Substitutions in a minibinder against a bacterial transcriptional regulator

The target was a transcriptional regulator protein from the Bacteroidota/Chlorobiota group, or possibly one domain of it: MVGMQTSSSSPTESDTTANQILDVAEAHIQRRGYNAVSYGDLADELDLTTTAIHYHFPAKADLGQALVRRYRRQSSQTRAALVDQHEALRERLVQYVELFSGILEDGGLCLCGILAADAETLPDKVQRETQRFFAEQEDWLTTIIGADSSGGAGLQGCPSPRDTARVLLAAVEGAMLTTPHRDPETYTDTLRRLIDSIVT

The starting design was an 82-residue minibinder: NDEVEKKIDKIFDLKDEILDIMADDDDDDSDEKKKKKIKKISDDIEKIVEKIIKDFPELSGMVDNLLSEFKKFVKKVLKKLQ

Folding the sequences together gives this model.
Amino acid sequence: MVGMQTSSSSPTESDTTANQILDVAEAHIQRRGYNAVSYGDLADELDLTTTAIHYHFPAKADLGQALVRRYRRQSSQTRAALVDQHEALRERLVQYVELFSGILEDGGLCLCGILAADAETLPDKVQRETQRFFAEQEDWLTTIIGADSSGGAGLQGCPSPRDTARVLLAAVEGAMLTTPHRDPETYTDTLRRLIDSIVT
Amino acid sequence: NDEVEKKIDKIFDLKDEILDIMADDDDDDSDEKKKKKIKKISDDIEKIVEKIIKDFPELSGMVDNLLSEFKKFVKKVLKKLQ
């Protein structure tokens, strides 16, 4: 058990509180958007003072930045694991789409999709983080589509892997909003048809 | 594992530092100075990745993929500073 006694397996109380605040804030964003987030409401739900919220996140923009950075990091790690676990492009794209199906199963939407709808009213640092998320998704998709060993992956009308990546990313985000009843199976079917067109 | 999570968090902190260097309108550092800072940060990330692989070889595939994505990002950023 000595190897399990490293501090790496036991998060501090401060780290735990910060993540609890972020979790509740994300749930509020899911229901009402970023602008409706209130430190008073977060404090009440967590049985904390607003002073305790401000200790972790001095301004609401700091909260938004931290939340999107956490989402970006989790997304990057998941994509890196996905590439390690799957060699074929088709399976990589299917598993990528399944991440968003999982969000729908949990009753949510892509955090950065929600924030993008409010872009004009977001603090600059939150808007910048949201754009970094989409840039990272597009760059990653461009890379895996462009690295396809068959050389045939793509869409008619899309002369480059980046064009195909942009279409796929738009479809992933758009289908989360437009799929009837946000049904995860219907969402997945829609995106698998697009994947079938990409990987013929 | 908390130790691995902290190291991965550090990698992303360092990546975000590069992004902040590129976005800071008030920074009067020359492009050459920015390049040196970014190359130093890139070296630090590589050392962290090497440490993770050495201590946790079962994670080498995933962590190598993170590093590959990061190296492409750095290449793009350094190209903008030329």
């Amino acid at each position: 058990m000595v190897g399990m006694q490293t501090s790496s397996s036991s998060p501090t109380e401060s780290d735990t509180t910060a993540n609890q605040i972020l979790d509740v804030a994300e749930a509020h964003i899911q229901r009402r958007g970023y602008n409706a987030v209130s430190y008073g409401d977060l404090a009440d739900e967590l049985d904390l003072t607003t002073t305790a919220i401000h200790y972790h996140f001095p301004a609401k923009a700091d909260l938004g930045q931290a939340l999107v950075r956490r989402y970006r990091r989790q997304s990057s790690q998941t994509r890196a694991a996905l590439v390690d676990q799957h060699e074929a492009l088709r399976e990589r794209l299917v598993q990528y789409v399944e991440l968003f199906s999982g969000i729908l199963e949990d009753g949510g939407l892509c955090l950065c999709g929600i924030l993008a709808a409010d872009a004009e009213t977001l603090p600059d640092k939150v808007q910048r983080e949201t754009q970094r998320f989409f840039a990272e998704q597009e760059d990653w998709l461009t890379t895996i589509i462009g690295a396809d060993s068959s050389g045939g992956a793509g869409l008619q009308g899309c002369p480059s892997p980046r064009d195909t990546a942009r279409v796929l990313l738009a479809a992933v985000e758009g289908a989360m909003l437009t799929t009837p009843h946000r049904d995860p199976e219907t969402y997945t079917d829609t995106l698998r048809r697009l994947i079938d067109s990409i990987v013929t | 594992n908390d130790e691995v999570e902290k190291k991965i968090d550090k990698i992303f902190d360092l990546k975000d530092e590069i992004l902040d260097i590129m976005a800071d309108d008030d920074d009067d550092d020359s492009d050459e100075k920015k390049k040196k800072k970014i190359k130093k940060i890139s070296d630090d990330i590589e050392k962290i990745v090497e440490k993770i692989i050495k201590d946790f070889p079962e994670l080498s595939g995933m962590v190598d993929n993170l590093l590959s994505e990061f190296k492409k990002f750095v290449k793009k950023v350094l190209k903008k500073l030329q």

The site was helical and rich in arginine. Binder helix 1 faced target Arg69, Arg72, Arg73 and Arg132, while helix 3 reached target Arg79, Ala80, Asp139 and Thr143. All structures and binding outcomes were computed, and none was measured. Each mutant was built on the current lead, initially the starting design, and compared with it.

The first mutant was D2N+F12K+E69D. Binder Asp2 had touched target Ser10, Phe12 had rested against Arg73, Ser76 and Gln77, and Glu69 had formed a salt bridge with Arg79. The result was a large predicted loss. No reliable pose emerged, though replacing an aromatic ring with a positive charge beside target Arg73 was a plausible cause.

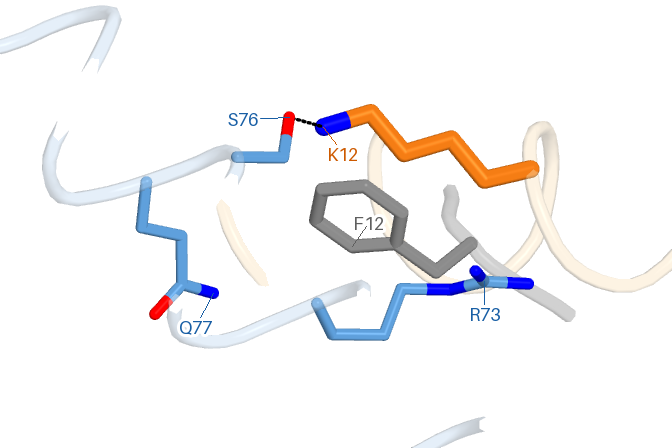
F12K beside target Arg73, Ser76 and Gln77, with the old side chain gray, the new one orange and target residues blue. Each close-up shows one of several predicted models, with close polar atoms joined by dashes; a bond that most other predictions lack is treated as absent in the text.

V4L+D13E lengthened binder Val4, which had no steady target contact, and Asp13, which paired with target Arg73. It came out far behind in the prediction. Glu13 only grazed that arginine, suggesting that the salt bridge depended on length as well as charge, although V4L may have contributed.

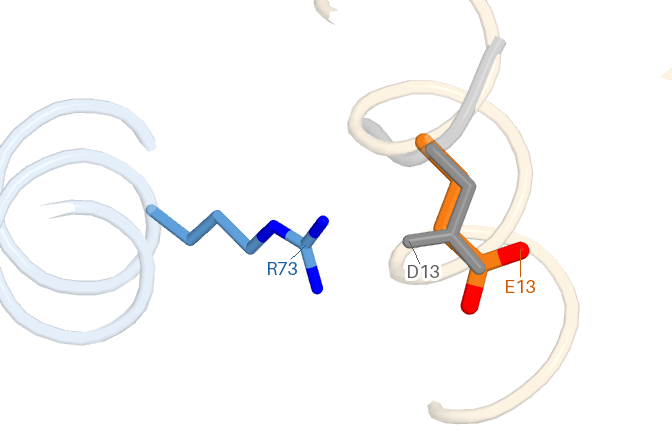
D13E beside target Arg73.

In D2K+A23D+E69A, the old binder residues had respectively touched target Ser10, brushed Arg128 and Arg132, and paired with Arg79. The prediction was essentially unchanged, and the mutant was not kept. Asp23 lay against target Arg128 and bridged to Arg132, while Lys2 made little contact and Ala69 lost its partner. One salt bridge may have offset the other.

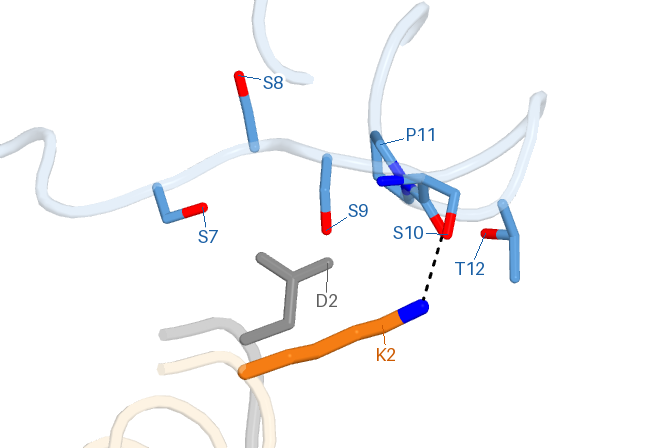
D2K near target Ser7 through Thr12.

L19V+D20S+E69R altered binder Leu19, which leaned on target Arg132, Asp20, which bridged Arg69 and Arg132, and Glu69, the partner of Arg79. The calculation strongly disfavored it. The binder could not be placed with confidence, perhaps because removing two acids and adding a base suited this arginine-rich surface poorly.

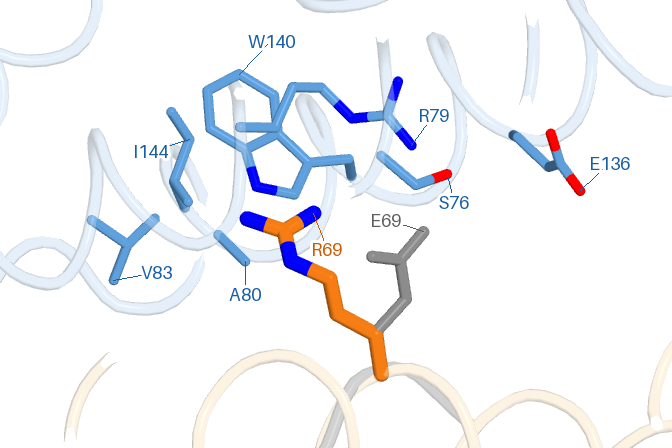
E69R laid onto the earlier pose, near target Arg79, Glu136 and Trp140.

M62Y+L66R replaced two hydrophobic binder residues that together covered target Ser76, Gln77, Ala80 and Ala81. It was expected to be a much weaker binder. The pose shifted, with Tyr62 hydrogen-bonding to target Trp140 and Arg66 to Thr143 and the Asp139 backbone. The original patch probably could not accommodate this larger, more polar pair.

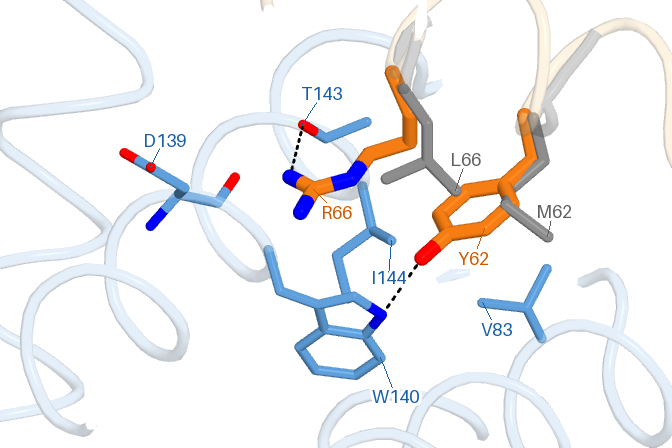
M62Y+L66R near target Asp139, Trp140 and Thr143, with the old binder laid onto the new pose.

A23D+E32K changed binder Ala23, which skimmed target Arg128 and Arg132, and Glu32, which had no steady target contact. The predicted effect was positive, and this became the current lead. Asp23 again met target Arg128 and paired with Arg132, while Lys32 found no partner. Adding an acid beside the arginines was the likelier explanation, though neither substitution was tested alone.

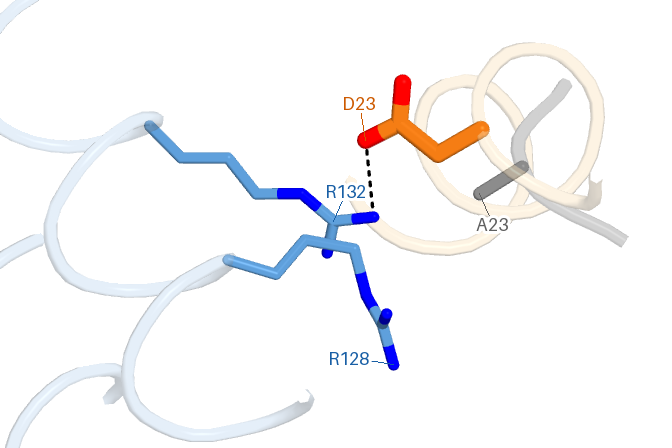
A23D beside target Arg128 and Arg132.

F12Q+D13Y+L19W replaced two binder neighbors of target Arg73 and the leucine against target Arg132. A predicted loss followed. Gln12 hydrogen-bonded to target Ser76 and Tyr13 to Arg73, and Trp19 stayed against Arg132, which lost its bridge to binder Asp20. The new bonds apparently did not repay the lost packing and charge pairing.

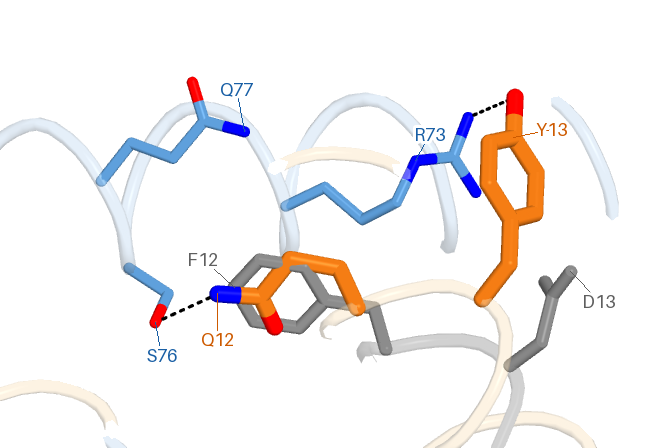
F12Q+D13Y beside target Arg73, Ser76 and Gln77.

I8V+L19F+L66I exchanged hydrophobic binder residues: Ile8 on target Gln77, Leu19 on Arg132, and Leu66 on Ser76 and Ala80. It came out about level in the prediction and was set aside. Val8 and Phe19 retained their partners and Ile66 kept Ala80, so these positions seemed to tolerate some reshaping.

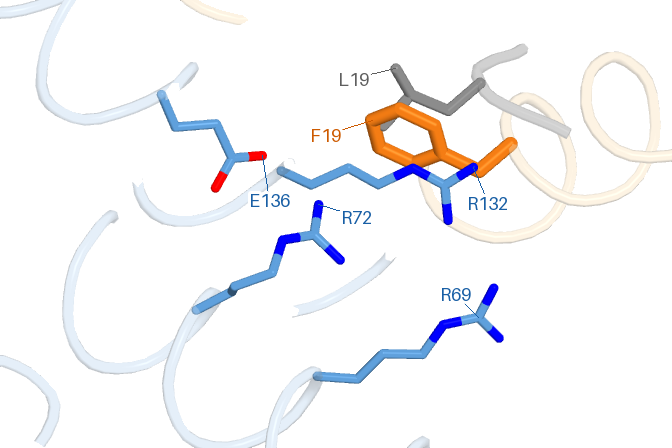
L19F among target Arg69, Arg72, Arg132 and Glu136.

L66G+K72S shortened binder Leu66, on target Ser76 and Ala80, and Lys72, on Thr143. The predicted effect was strongly negative. Neither new residue held a contact, the pose moved, and binder Asn65 lost its hydrogen bond to the target Ala80 backbone. Lost packing and glycine's tendency to destabilize helices were both possible causes.

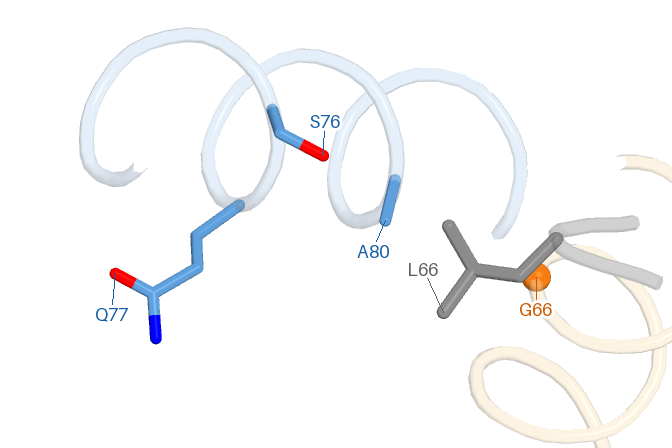
L66G opposite target Ser76, Gln77 and Ala80.

D9N+V63I+K76R involved binder Asp9, which grazed target Arg73, Val63, which had no steady partner, and Lys76, which paired with Asp139. The calculation favored it, and all three substitutions joined the current lead. Arg76 kept the salt bridge and also pressed against target Asp139, while the other two positions gained no contacts. Arginine's broad charged group may have fitted that acid better.

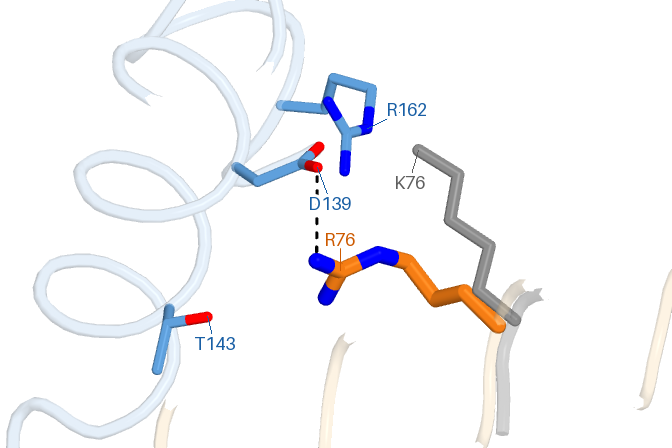
K76R near target Asp139, Thr143 and Arg162.

K6R+L19R+L66I changed binder Lys6, without a steady contact, Leu19, on target Arg132, and Leu66, on Ser76, Gln77 and Ala80. The predicted loss was large. Arg19 paired with target Glu136, which lost its bridge to binder Lys15. The new charge also sat near target Arg72 and Arg132, which probably repelled it.

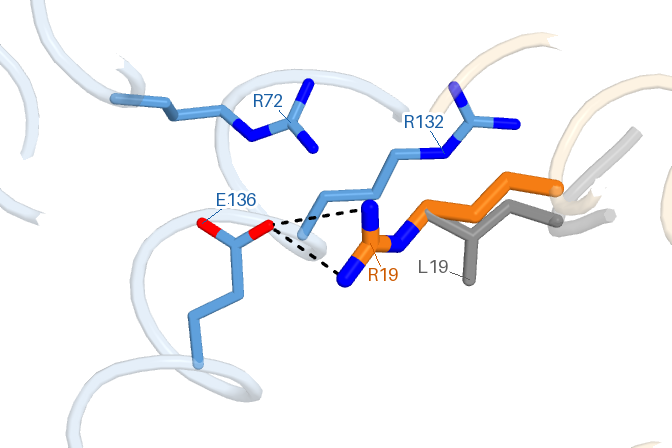
L19R among target Arg72, Arg132 and Glu136.

L19R+D27S+K72R replaced the same Leu19, along with binder Asp27, a loop residue without steady contact, and Lys72, on target Thr143. This mutant was expected to be a weaker binder. The binder's new Arg72 hydrogen-bonded to Thr143, but Arg19 again crowded the target arginines, and binder Asp16 lost its bridge to target Arg73. Position 19 was the common suspect in these two mutants.

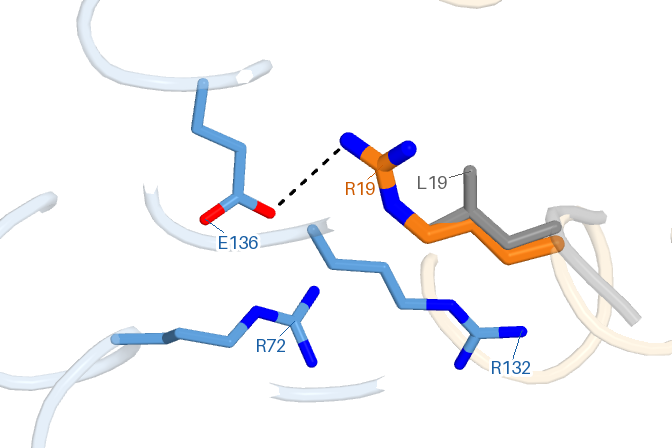
L19R with target Arg72, Arg132 and Glu136.

Next came K15Y+F70M+K72R. Binder Lys15 had paired with target Glu136 while lying near the like charge of target Arg72, Phe70 had no steady contact, and Lys72 had touched Thr143. The mutant came out ahead in the prediction and became the current lead. Binder Tyr15 and Arg72 hydrogen-bonded to target Glu136 and Thr143 respectively, and binder Phe73 settled against Ala135 and Glu136. Relief of repulsion and extra packing may both have helped, and an indirect role for Met70 remained possible.

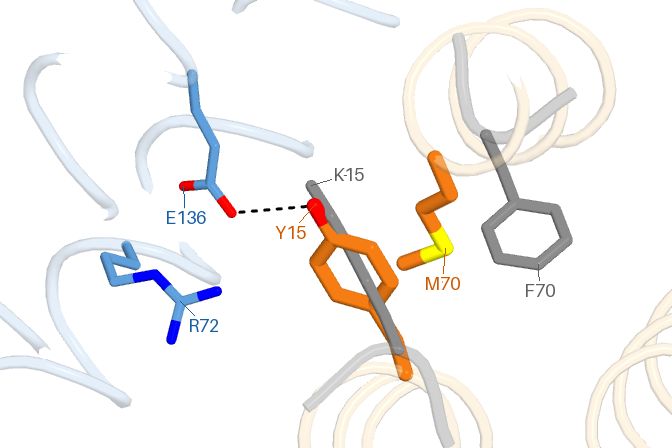
K15Y+F70M with target Arg72 and Glu136.

S30T+K39R+L66I altered two binder residues without steady contacts, plus Leu66, now on target Ser76. The calculation showed no clear preference, so the current lead stayed. Ile66 touched target Gln77 and Ala80 while binder Ile8 lost Gln77, apparently an even trade.

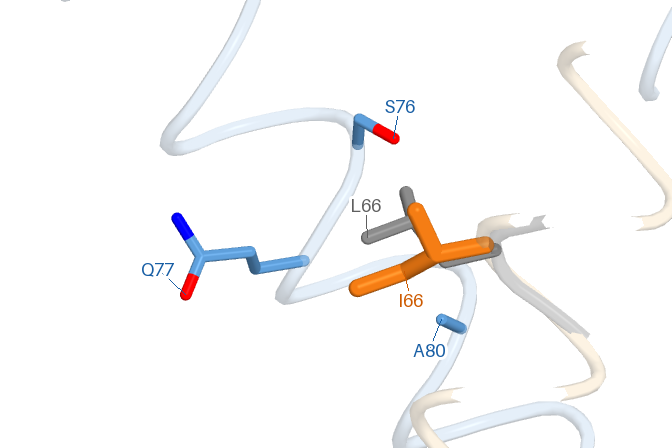
L66I opposite target Ser76, Gln77 and Ala80.

D16M+F73L+R76Q changed binder Asp16, bridged to target Arg69, Arg72 and Arg73; Phe73, against Ala135, Glu136 and Asp139; and Arg76, paired with Asp139. It fell far behind in the prediction. Met16 still touched arginines but could not pair with their charges, Leu73 lost Ala135, and Gln76 disengaged. The missing salt bridges likely outweighed a new one from binder Arg72 to target Asp139.

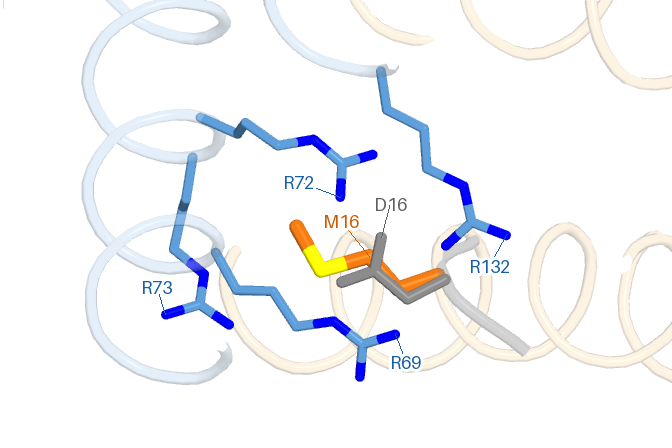
D16M among target Arg69, Arg72, Arg73 and Arg132.

F12E+E69W replaced the binder ring lying on target Arg73, Ser76 and Gln77, and the acid paired with target Arg79. It was heavily disfavored by the calculation. Glu12 touched only Arg73, Trp69 lay on target Glu136 and Asp139, and binder Phe73 lost packing. An acid seemed a poor substitute for the ring, and the tryptophan may have displaced Phe73.

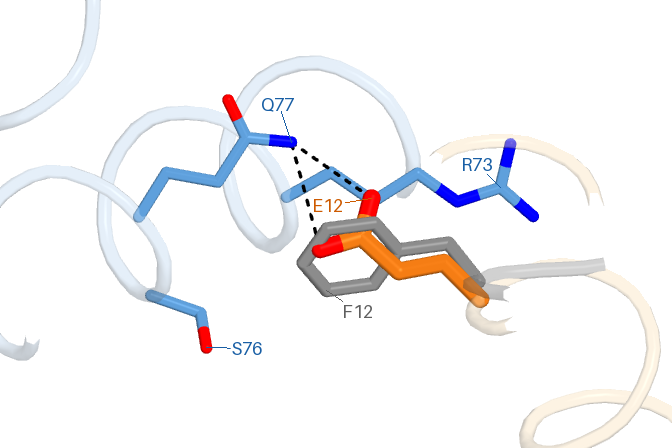
F12E beside target Arg73, Ser76 and Gln77.

Y15T+E69R+R72E changed the binder's partners for target Glu136, Arg79 and Thr143, respectively. A large predicted loss resulted. Thr15 and Glu72 held no contacts, while binder Arg69 turned toward target Asp139, Trp140 and Thr143. Those contacts presumably could not replace the original polar bonds and the packing that binder Phe73 again lost.

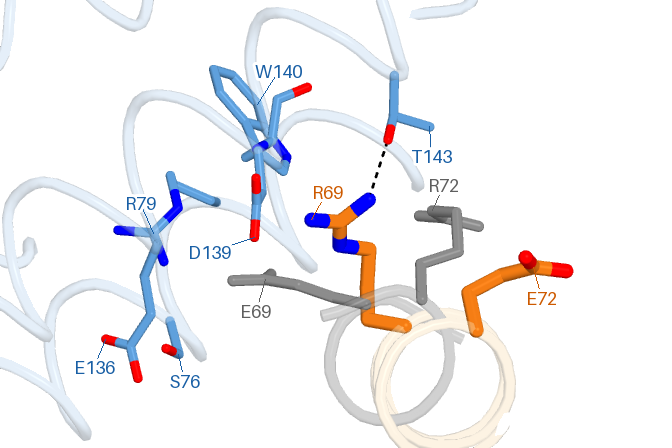
E69R+R72E near target Arg79, Asp139, Trp140 and Thr143.

D23F+L66F+R76K altered binder Asp23, by now bridged to target Arg128 and Arg132, Leu66, on Ser76, and Arg76, on Asp139. The predicted effect was sharply negative. Phe23 scarcely reached the arginines, Phe66 touched target Ala80, and Lys76 kept its salt bridge without the packing. Binder Tyr15 and Phe73 also lost target Glu136, so the damage was probably spread over both helices.

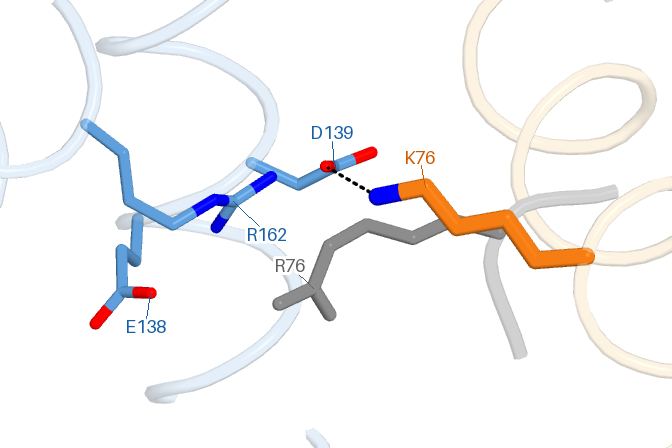
R76K near target Glu138, Asp139 and Arg162.

The best design carried D9N+K15Y+A23D+E32K+V63I+F70M+K72R+K76R, had a confidently modelled interface, and was expected to be a much stronger binder than the start: NDEVEKKINKIFDLYDEILDIMDDDDDDDSDKKKKKKIKKISDDIEKIVEKIIKDFPELSGMIDNLLSEMKRFVKRVLKKLQ

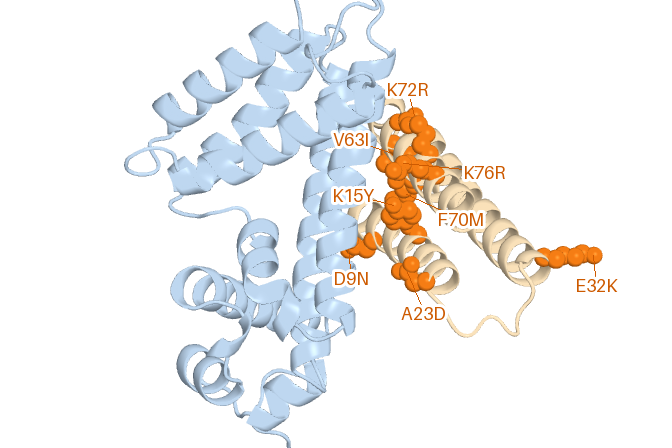
The final complex, with the target pale blue, the binder pale orange and side chains that differ from the start as orange spheres.

On binder helix 1, the predictions favored aspartates at 13, 16, 20 and 23 facing the target's arginines, supported by Phe12, Tyr15 toward target Glu136, and leucine or phenylalanine at 19. On helix 3, they favored Met62, Asn65 and leucine or isoleucine at 66 around target Ala80, Phe73 against Ala135 and Glu136, and arginines at 72 and 76 toward Thr143 and Asp139. Binder Glu69 paired with target Arg79, although one mutant tolerated alanine there.

Because substitutions always came in groups, these preferences were inferences. The predictions argued against charge at binder position 12, arginine at 19, glycine or bulkier side chains at 66, arginine or tryptophan at 69, and replacing the aspartates that met the target's arginines.